Nanobody design against a bacterial pyridoxamine 5'-phosphate oxidase N-terminal domain-containing protein

Target sequence: MNQLISKIIQHEGAATIVTYSGGEPHLTATWNSYIELDKTGQLLIPAGGYHKTESNINSGSKLIMLIASKEVAGKQGMGTGLRLTGSAVFVAEGNVFNKTKNRFNWARAVLVFTVEKIEQLI

Starting nanobody, numbered sequentially along the chain: QVQLQESGGGLVQPGGSLRLSCAASGSISSFAVVGWYRQDPGKGRELVALITSSGSTAYAGSVKGRFTISRDNAKNTVYLEMSSLKPEDTAVYYCNALRLGRRGSSAEFWGQGTQVTVSS

Predicted starting complex, target first:
Amino acid sequence: MNQLISKIIQHEGAATIVTYSGGEPHLTATWNSYIELDKTGQLLIPAGGYHKTESNINSGSKLIMLIASKEVAGKQGMGTGLRLTGSAVFVAEGNVFNKTKNRFNWARAVLVFTVEKIEQLI
Amino acid sequence: QVQLQESGGGLVQPGGSLRLSCAASGSISSFAVVGWYRQDPGKGRELVALITSSGSTAYAGSVKGRFTISRDNAKNTVYLEMSSLKPEDTAVYYCNALRLGRRGSSAEFWGQGTQVTVSS
């Protein structure tokens, strides 16, 4: 599954990010090309905004991410998508942040997403 | 600014069908995500369905298998086909769209809502 995530994010597209406040969803997004899969299997996303998302995470929300590409083979032919569920933190200092800041000078933090569940949708 | 206008709501009997439309004043191809939410009085909003610019979809568990979201970029419209409707599907349905910027930012747009009532 980490290999499938890596294949999908090599193709440009929008990745959807969902968090909850008391059952109320908040949607935001990033570009597939911004997502880095690190050696431990975490997803690293540069954060310029995401203030409501961060507030929801700090209040205990899980994070759901939808990624997809029409250029990666799925269950029924070309095109696949994944629903990723897990926990996340925002990191605003240290090596991970400094590395991200070098690539994205507008980043205020890195959203570090630990994937706990993967569902292949197609 | 982009405006979203919902239509297609109404009164329907249990087991019936409706098609909701969300028409955009601008090109819907510029949105990273378009979705439908619903809200009962006194409750929080529930995500019903969403569709991404790449065509990927997701559904709330309570509607999976009964509802289908689709988009028609030529008509700048997103649809929610609802079948096997139940009284608990009664709600105001809102269209929501996200436009993604290059700095991880997004602009969010909401419609005014359309009422769906499922009653015998």

All structures and binding outcomes here were predicted by computer, and none was measured.

1. The first mutant changed serine 54 to glycine and tyrosine 59 to isoleucine in CDR2, and arginine 102 to phenylalanine and arginine 103 to tyrosine in CDR3. With these in place, predicted binding fell. Originally, Ser54 had grazed the target and Tyr59 had made no lasting contact, while Arg102 had formed a backbone hydrogen bond with target Tyr34 and Arg103 had rested against target Trp106. The mutant could not be placed reliably, and no single replacement could be blamed. The starting design remained the baseline.

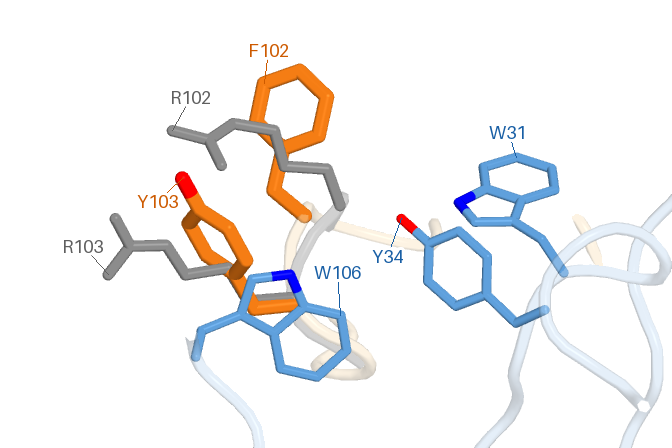
Arginine 102 to phenylalanine and arginine 103 to tyrosine near target Trp31, Tyr34 and Trp106, with old side chains gray, new ones orange and target residues blue. Here and below, any dashes link polar atoms that lie close in one sampled model; the text follows the consensus of the predictions, so the two can differ.

2. Serine 54 to arginine, in CDR2, gave a weaker binder than the baseline by the model's reckoning. The serine had lightly touched target Ala68 and Lys70. The mutant had no dependable position on the target, but a long, positive side chain may have been unwelcome beside that lysine.

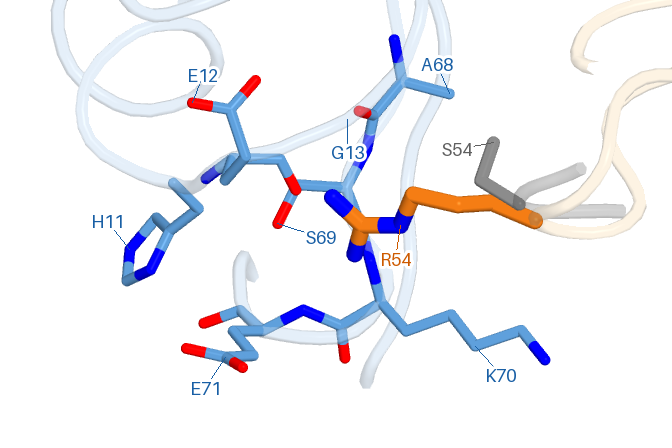
Serine 54 to arginine, overlaid on the baseline pose, near target Ala68, Ser69 and Lys70.

3. With leucine 98 changed to phenylalanine in CDR3, the nanobody was expected to bind worse. Leu98 had lain against Leu27 and Thr28 on a target strand. No trustworthy complex emerged, suggesting that a larger, rigid ring fitted this spot less well, although it too was hydrophobic.

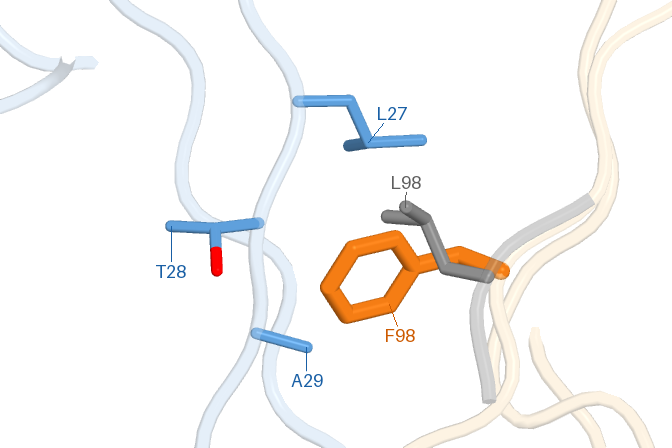
Leucine 98 to phenylalanine beside target Leu27, Thr28 and Ala29.

4. Serine 56 to threonine in CDR2, together with serine 106 to valine in CDR3, likely favored complex formation, and by a large predicted margin. Position 56 brushed target Ala68 before and after. Ser106 had hydrogen-bonded to target Thr28, whereas valine only grazed target Thr28, Ala29 and Tyr50. Elsewhere, nanobody Leu47 reached target Leu27 and nanobody Leu100 reached target Ala14, while Arg102 lost its bond to target Tyr34. Closer nonpolar packing may have outweighed the lost hydrogen bonds, though neither replacement was tested alone. This mutant became the baseline.

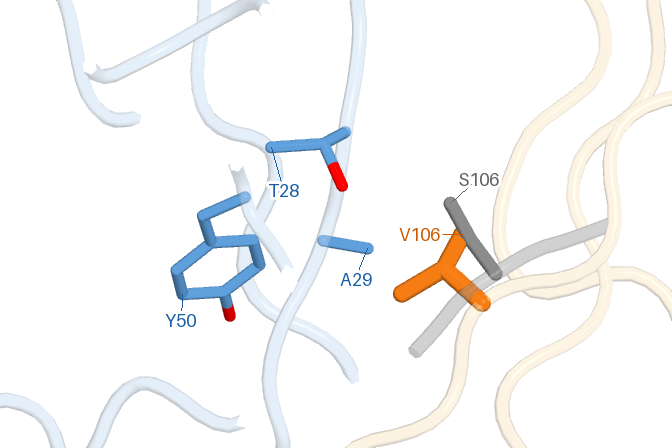
Serine 106 to valine near target Thr28, Ala29 and Tyr50.

5. The next mutant changed alanine 32 to valine in CDR1, and leucine 98 to proline, leucine 100 to lysine and glutamate 108 to tryptophan in CDR3. Predicted binding fell sharply. Ala32 had touched the target lightly and Glu108 not consistently, but the leucines had covered target Ala14 and the stretch from Leu27 to Trp31. The model could not settle on a complex. Proline restricts the backbone and lysine is costly to bury, so losing the leucines was a plausible, unproven cause.

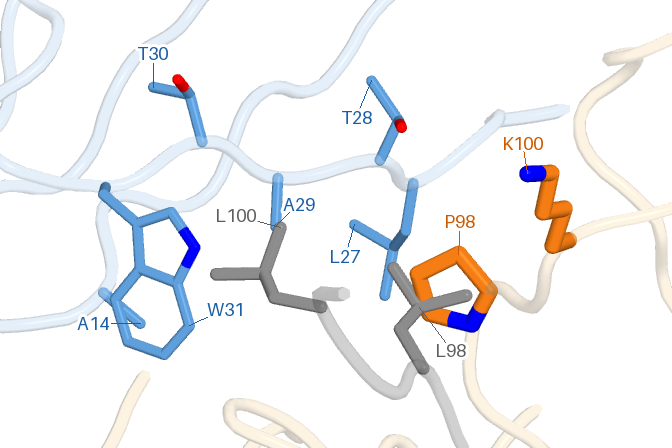
Leucine 98 to proline and leucine 100 to lysine, overlaid on the baseline pose, near target Ala14 and Leu27 through Trp31.

6. Leucine 100 to valine, in CDR3, made a weaker binder than the baseline according to the model. Valine still met target Ala29, Thr30 and Trp31 but no longer packed against Ala14, and nanobody Tyr37 lost contact with target Leu27. The shorter side chain, branched next to the backbone, probably matched this surface less closely.

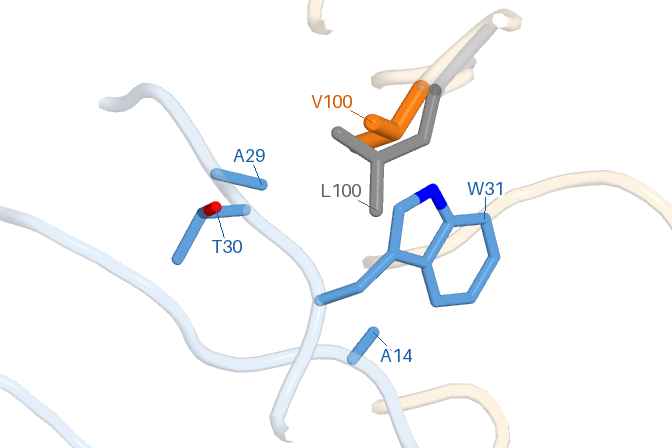
Leucine 100 to valine with target Ala14, Ala29, Thr30 and Trp31.

7. With glycine 104 changed to serine in CDR3, the nanobody was predicted to bind better. Glycine had merely skimmed target Tyr34 and Trp106. Serine hydrogen-bonded to target Thr30 and Tyr50 and lay against the latter. Nanobody Arg103 also gained a backbone hydrogen bond with target Tyr34, and Val33 met target Leu27 as framework Tyr37 and Leu47 lost it. A small hydroxyl group seemed well suited to anchoring the loop among these polar partners. This mutant became the baseline.

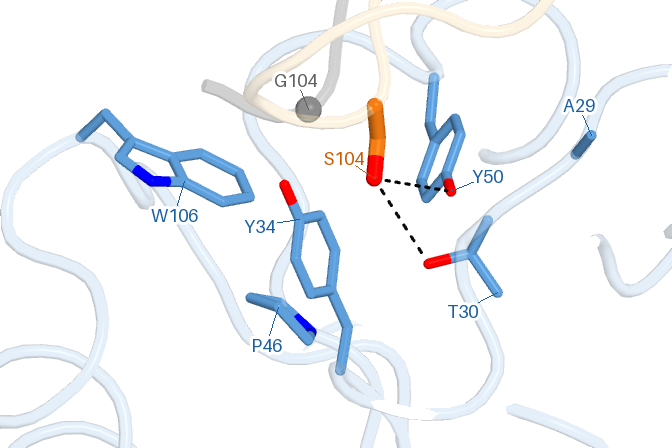
Glycine 104 to serine among target Thr30, Tyr34, Tyr50 and Trp106.

8. Arginine 102 to serine, in CDR3, likely disfavored complex formation in the model. Both side chains made only glancing contact with target Trp31 and Tyr34. Nearby, nanobody Ser104 traded its hydrogen bond to target Thr30 for one to the backbone of target Pro46, and settled against target Trp106. Any effect of the arginine was therefore probably indirect.

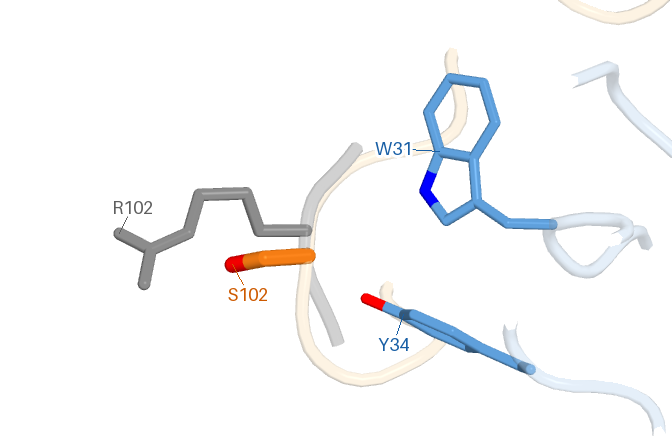
Arginine 102 to serine near target Trp31 and Tyr34.

9. This mutant changed valine 33 to asparagine in CDR1, and serine 54 to aspartate, alanine 58 to leucine and tyrosine 59 to isoleucine in CDR2. With these in place, predicted binding rose. Val33 had packed against target Thr16 and Leu27, whereas asparagine hydrogen-bonded to Thr16. Asp54 sat more firmly against target Ala68 than serine had. Leu58 lay against target Arg83, which alanine had only brushed, and Ile59 made a faint new contact there. Nanobody Leu50 moved from target Leu66 to Leu27, and Thr52 took up Leu66. A polar partner for the target threonine and fuller CDR2 packing could both have helped, but their shares could not be separated. This mutant became the baseline.

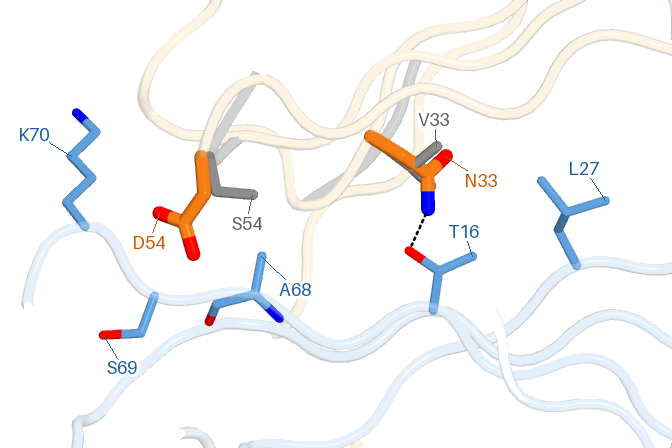
Valine 33 to asparagine and serine 54 to aspartate near target Thr16, Leu27, Ala68 and Lys70.

10. Glycine 101 to glutamate, in CDR3, gave a much weaker binder than the baseline by the model's reckoning. The backbone hydrogen bond to target Trp31 survived, but nanobody Leu98 lost contact with target Thr28. That modest change hardly explained so large a drop. The loop may have needed glycine's flexibility, or tolerated a negative charge poorly here.

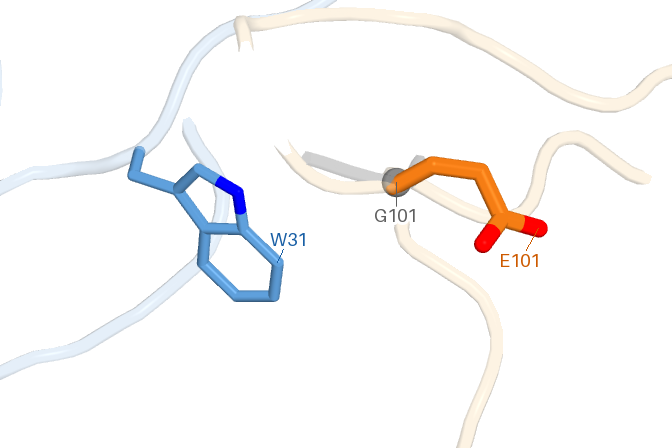
Glycine 101 to glutamate beside target Trp31.

11. With arginine 102 changed to serine in the newer baseline, the nanobody was again expected to bind worse. This CDR3 position still only grazed target Trp31 and Tyr34, and no other contacts changed. The earlier rearrangement of nanobody Ser104 was thus not a general explanation, and the contacts left the arginine's value unexplained.

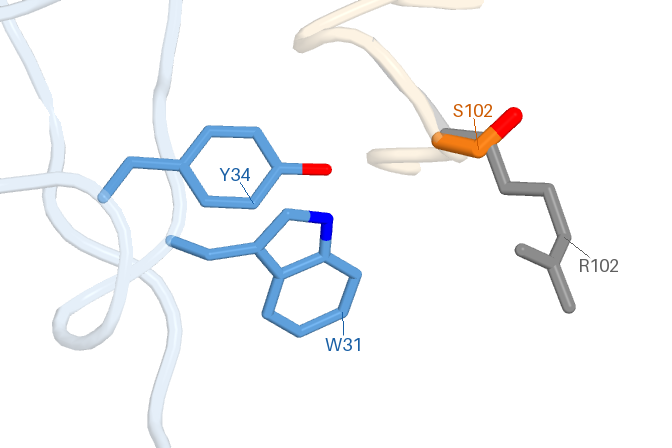
Arginine 102 to serine alongside target Trp31 and Tyr34.

12. Arginine 103 to isoleucine and serine 104 to histidine, both in CDR3, strongly disfavored complex formation in the prediction. Isoleucine kept the contact with target Trp106 but lost the backbone hydrogen bond to target Tyr34. Histidine gave up serine's bonds to target Thr30 and Tyr50, spreading over target Ala47 through Tyr50 and Trp106 and bonding to the backbone of Gly48 and Gly49. The nanobody shifted, and its Tyr37 and Leu47 left target Pro25. The new contacts apparently did not repay this displacement, whichever replacement caused it.

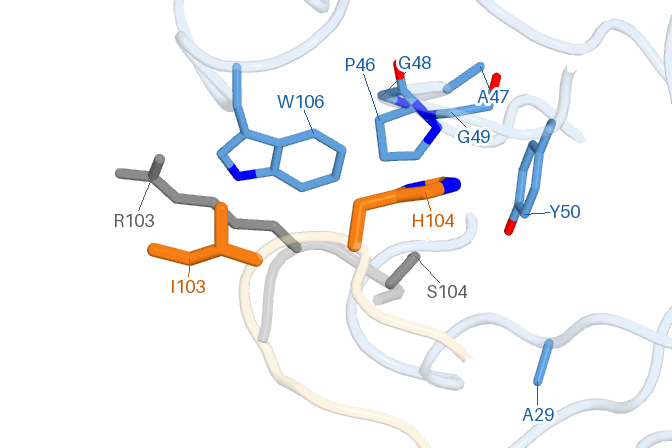
Arginine 103 to isoleucine and serine 104 to histidine near target Pro46 through Tyr50 and Trp106.

13. Another mutant changed alanine 32 to phenylalanine and asparagine 33 to phenylalanine in CDR1, aspartate 54 to glutamate in CDR2, and serine 104 to valine in CDR3. Predicted binding dropped steeply, and no credible complex was obtained. The new side chains at 33 and 104 could not form the earlier hydrogen bonds to target Thr16, Thr30 and Tyr50. Added bulk might also have crowded CDR1 or disturbed the contact of position 54 with target Ala68, so the cause remained open.

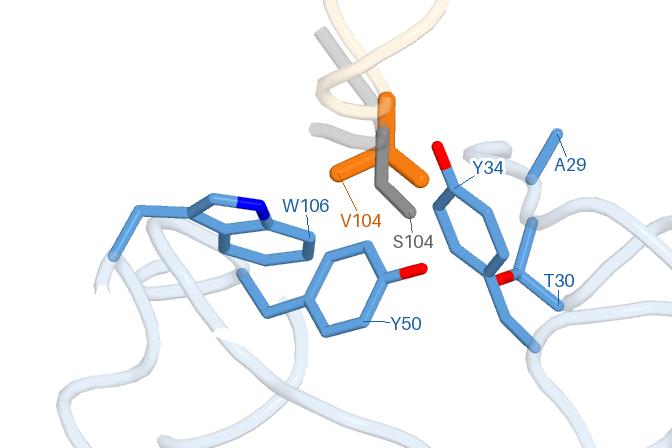
Serine 104 to valine near target Thr30, Tyr34 and Tyr50.

14. Glycine 55 to aspartate, in CDR2, produced a stronger binder than the baseline in the model's estimate. Neither residue made lasting contact with the target, so direct contacts did not explain the gain. Longer-range attraction to target Lys70, or a steadier loop, might have contributed. This mutant became the baseline.

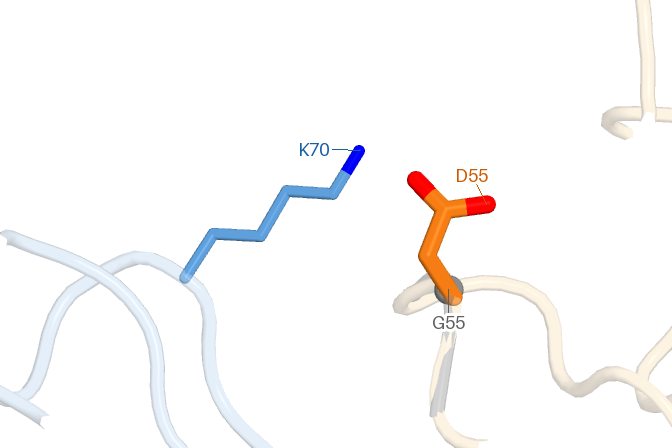
Glycine 55 to aspartate with target Lys70.

15. With alanine 32 changed to tyrosine in CDR1, the nanobody was predicted to bind far worse. Alanine had lightly touched target Ala14, Thr16 and Ala29, whereas tyrosine pressed against Ala14, Thr28 and Ala29. Nanobody Val106 gained packing with target Thr28, but Thr56 lost a contact it had by then made with target Leu121. The ring may have acted as a wedge, adding local contact at the expense of the overall fit.

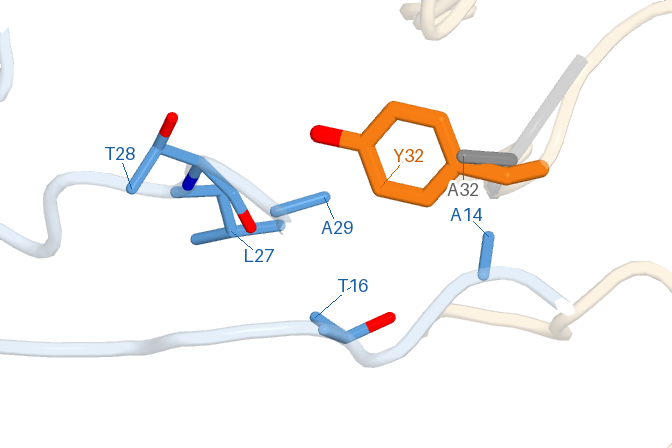
Alanine 32 to tyrosine near target Ala14, Thr16, Thr28 and Ala29.

16. Leucine 100 to isoleucine, in CDR3, strongly disfavored the modelled complex. Isoleucine met the same target residues, Ala14 and Ala29 through Trp31, but neighboring Gly101 lost its backbone hydrogen bond to Trp31. Nanobody Thr52 and Thr56 also left target Leu66 and Leu121, while Tyr37 and Asp54 gained target Leu27 and Lys70, respectively. Like valine, isoleucine branches next to the backbone, which suggested that shape mattered here beyond size and hydrophobicity.

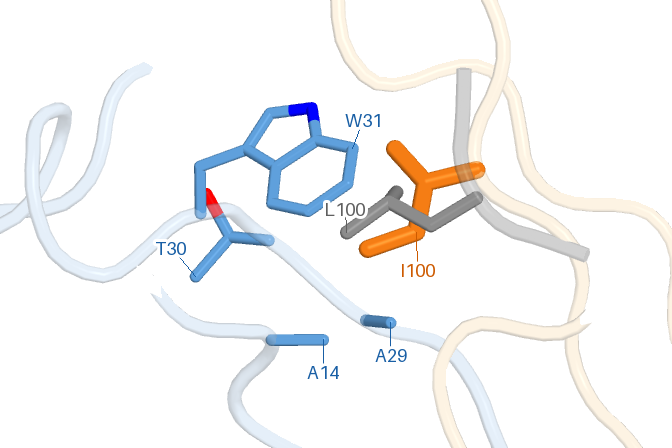
Leucine 100 to isoleucine with target Ala14, Ala29, Thr30 and Trp31.

17. This mutant changed alanine 32 to histidine in CDR1, leucine 50 to isoleucine and leucine 58 to alanine in CDR2, and leucine 100 to lysine in CDR3. Predicted binding fell sharply. His32 lay against target Ala14 and Trp31, while Lys100 lacked leucine's contact with Ala14. Position 50 moved from target Leu27 to Leu66, and position 58 from target Arg83 to Leu121. The nanobody shifted, its Arg45 gaining a salt bridge with target Glu24 as Leu47, Thr52 and Asp54 lost their packing. Bulk at 32 and the loss of Leu100 echoed earlier mutants, but neither was isolated here.

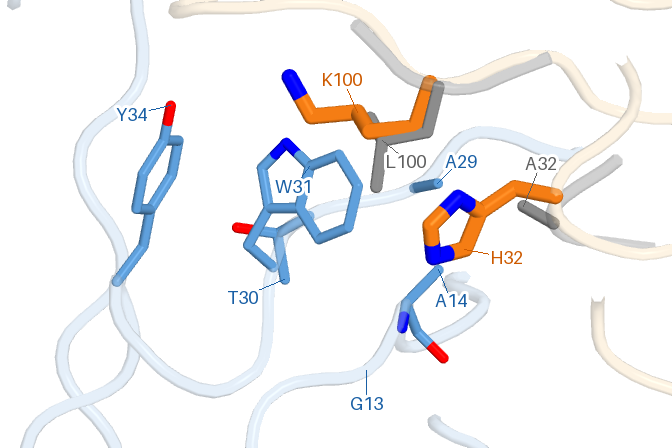
Alanine 32 to histidine and leucine 100 to lysine near target Ala14, Ala29, Thr30 and Trp31.

The best design overall was mutant 14, which carried the replacements from mutants 4, 7 and 9 along with glycine 55 to aspartate. It was predicted to bind far better than the starting nanobody, with a confidently modelled interface.

Final sequence: QVQLQESGGGLVQPGGSLRLSCAASGSISSFANVGWYRQDPGKGRELVALITSDDTTLIAGSVKGRFTISRDNAKNTVYLEMSSLKPEDTAVYYCNALRLGRRSSVAEFWGQGTQVTVSS

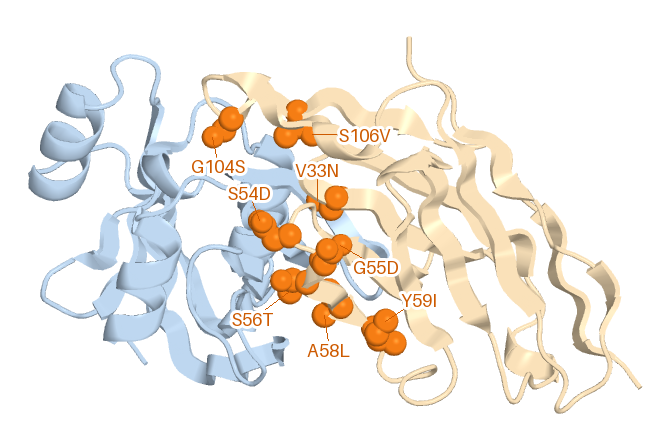
The final complex, with the target pale blue, the nanobody pale orange and side chains that differ from the start as orange spheres.

The predictions favored a CDR3 closely fitted to the target's Leu27 to Trp31 strand. Nanobody positions 98 and 100 preferred leucine, and position 101 glycine, whose backbone bonded to target Trp31. A small hydroxyl side chain at 104 suited target Thr30 and Tyr50, while Arg103 engaged target Tyr34 and Trp106. Arginine at 102 and aspartate at 55 were favored despite little or no direct contact.

Around this core, nanobody Tyr37 and Leu47 covered target Pro25, Leu50 met target Leu27, and Thr52 met target Leu66. Other residues were favored only as groups: Thr56, against target Leu121, with Val106; and Asn33, bonded to target Thr16, with Asp54 against target Ala68, Leu58 against target Arg83, and Ile59.

The predictions argued against bulk at nanobody position 32, arginine at 54, an aromatic ring at 98, valine or isoleucine at 100, glutamate at 101 and serine at 102. On this target, they favored side chains that preserved the overall fit over those that simply touched more surface.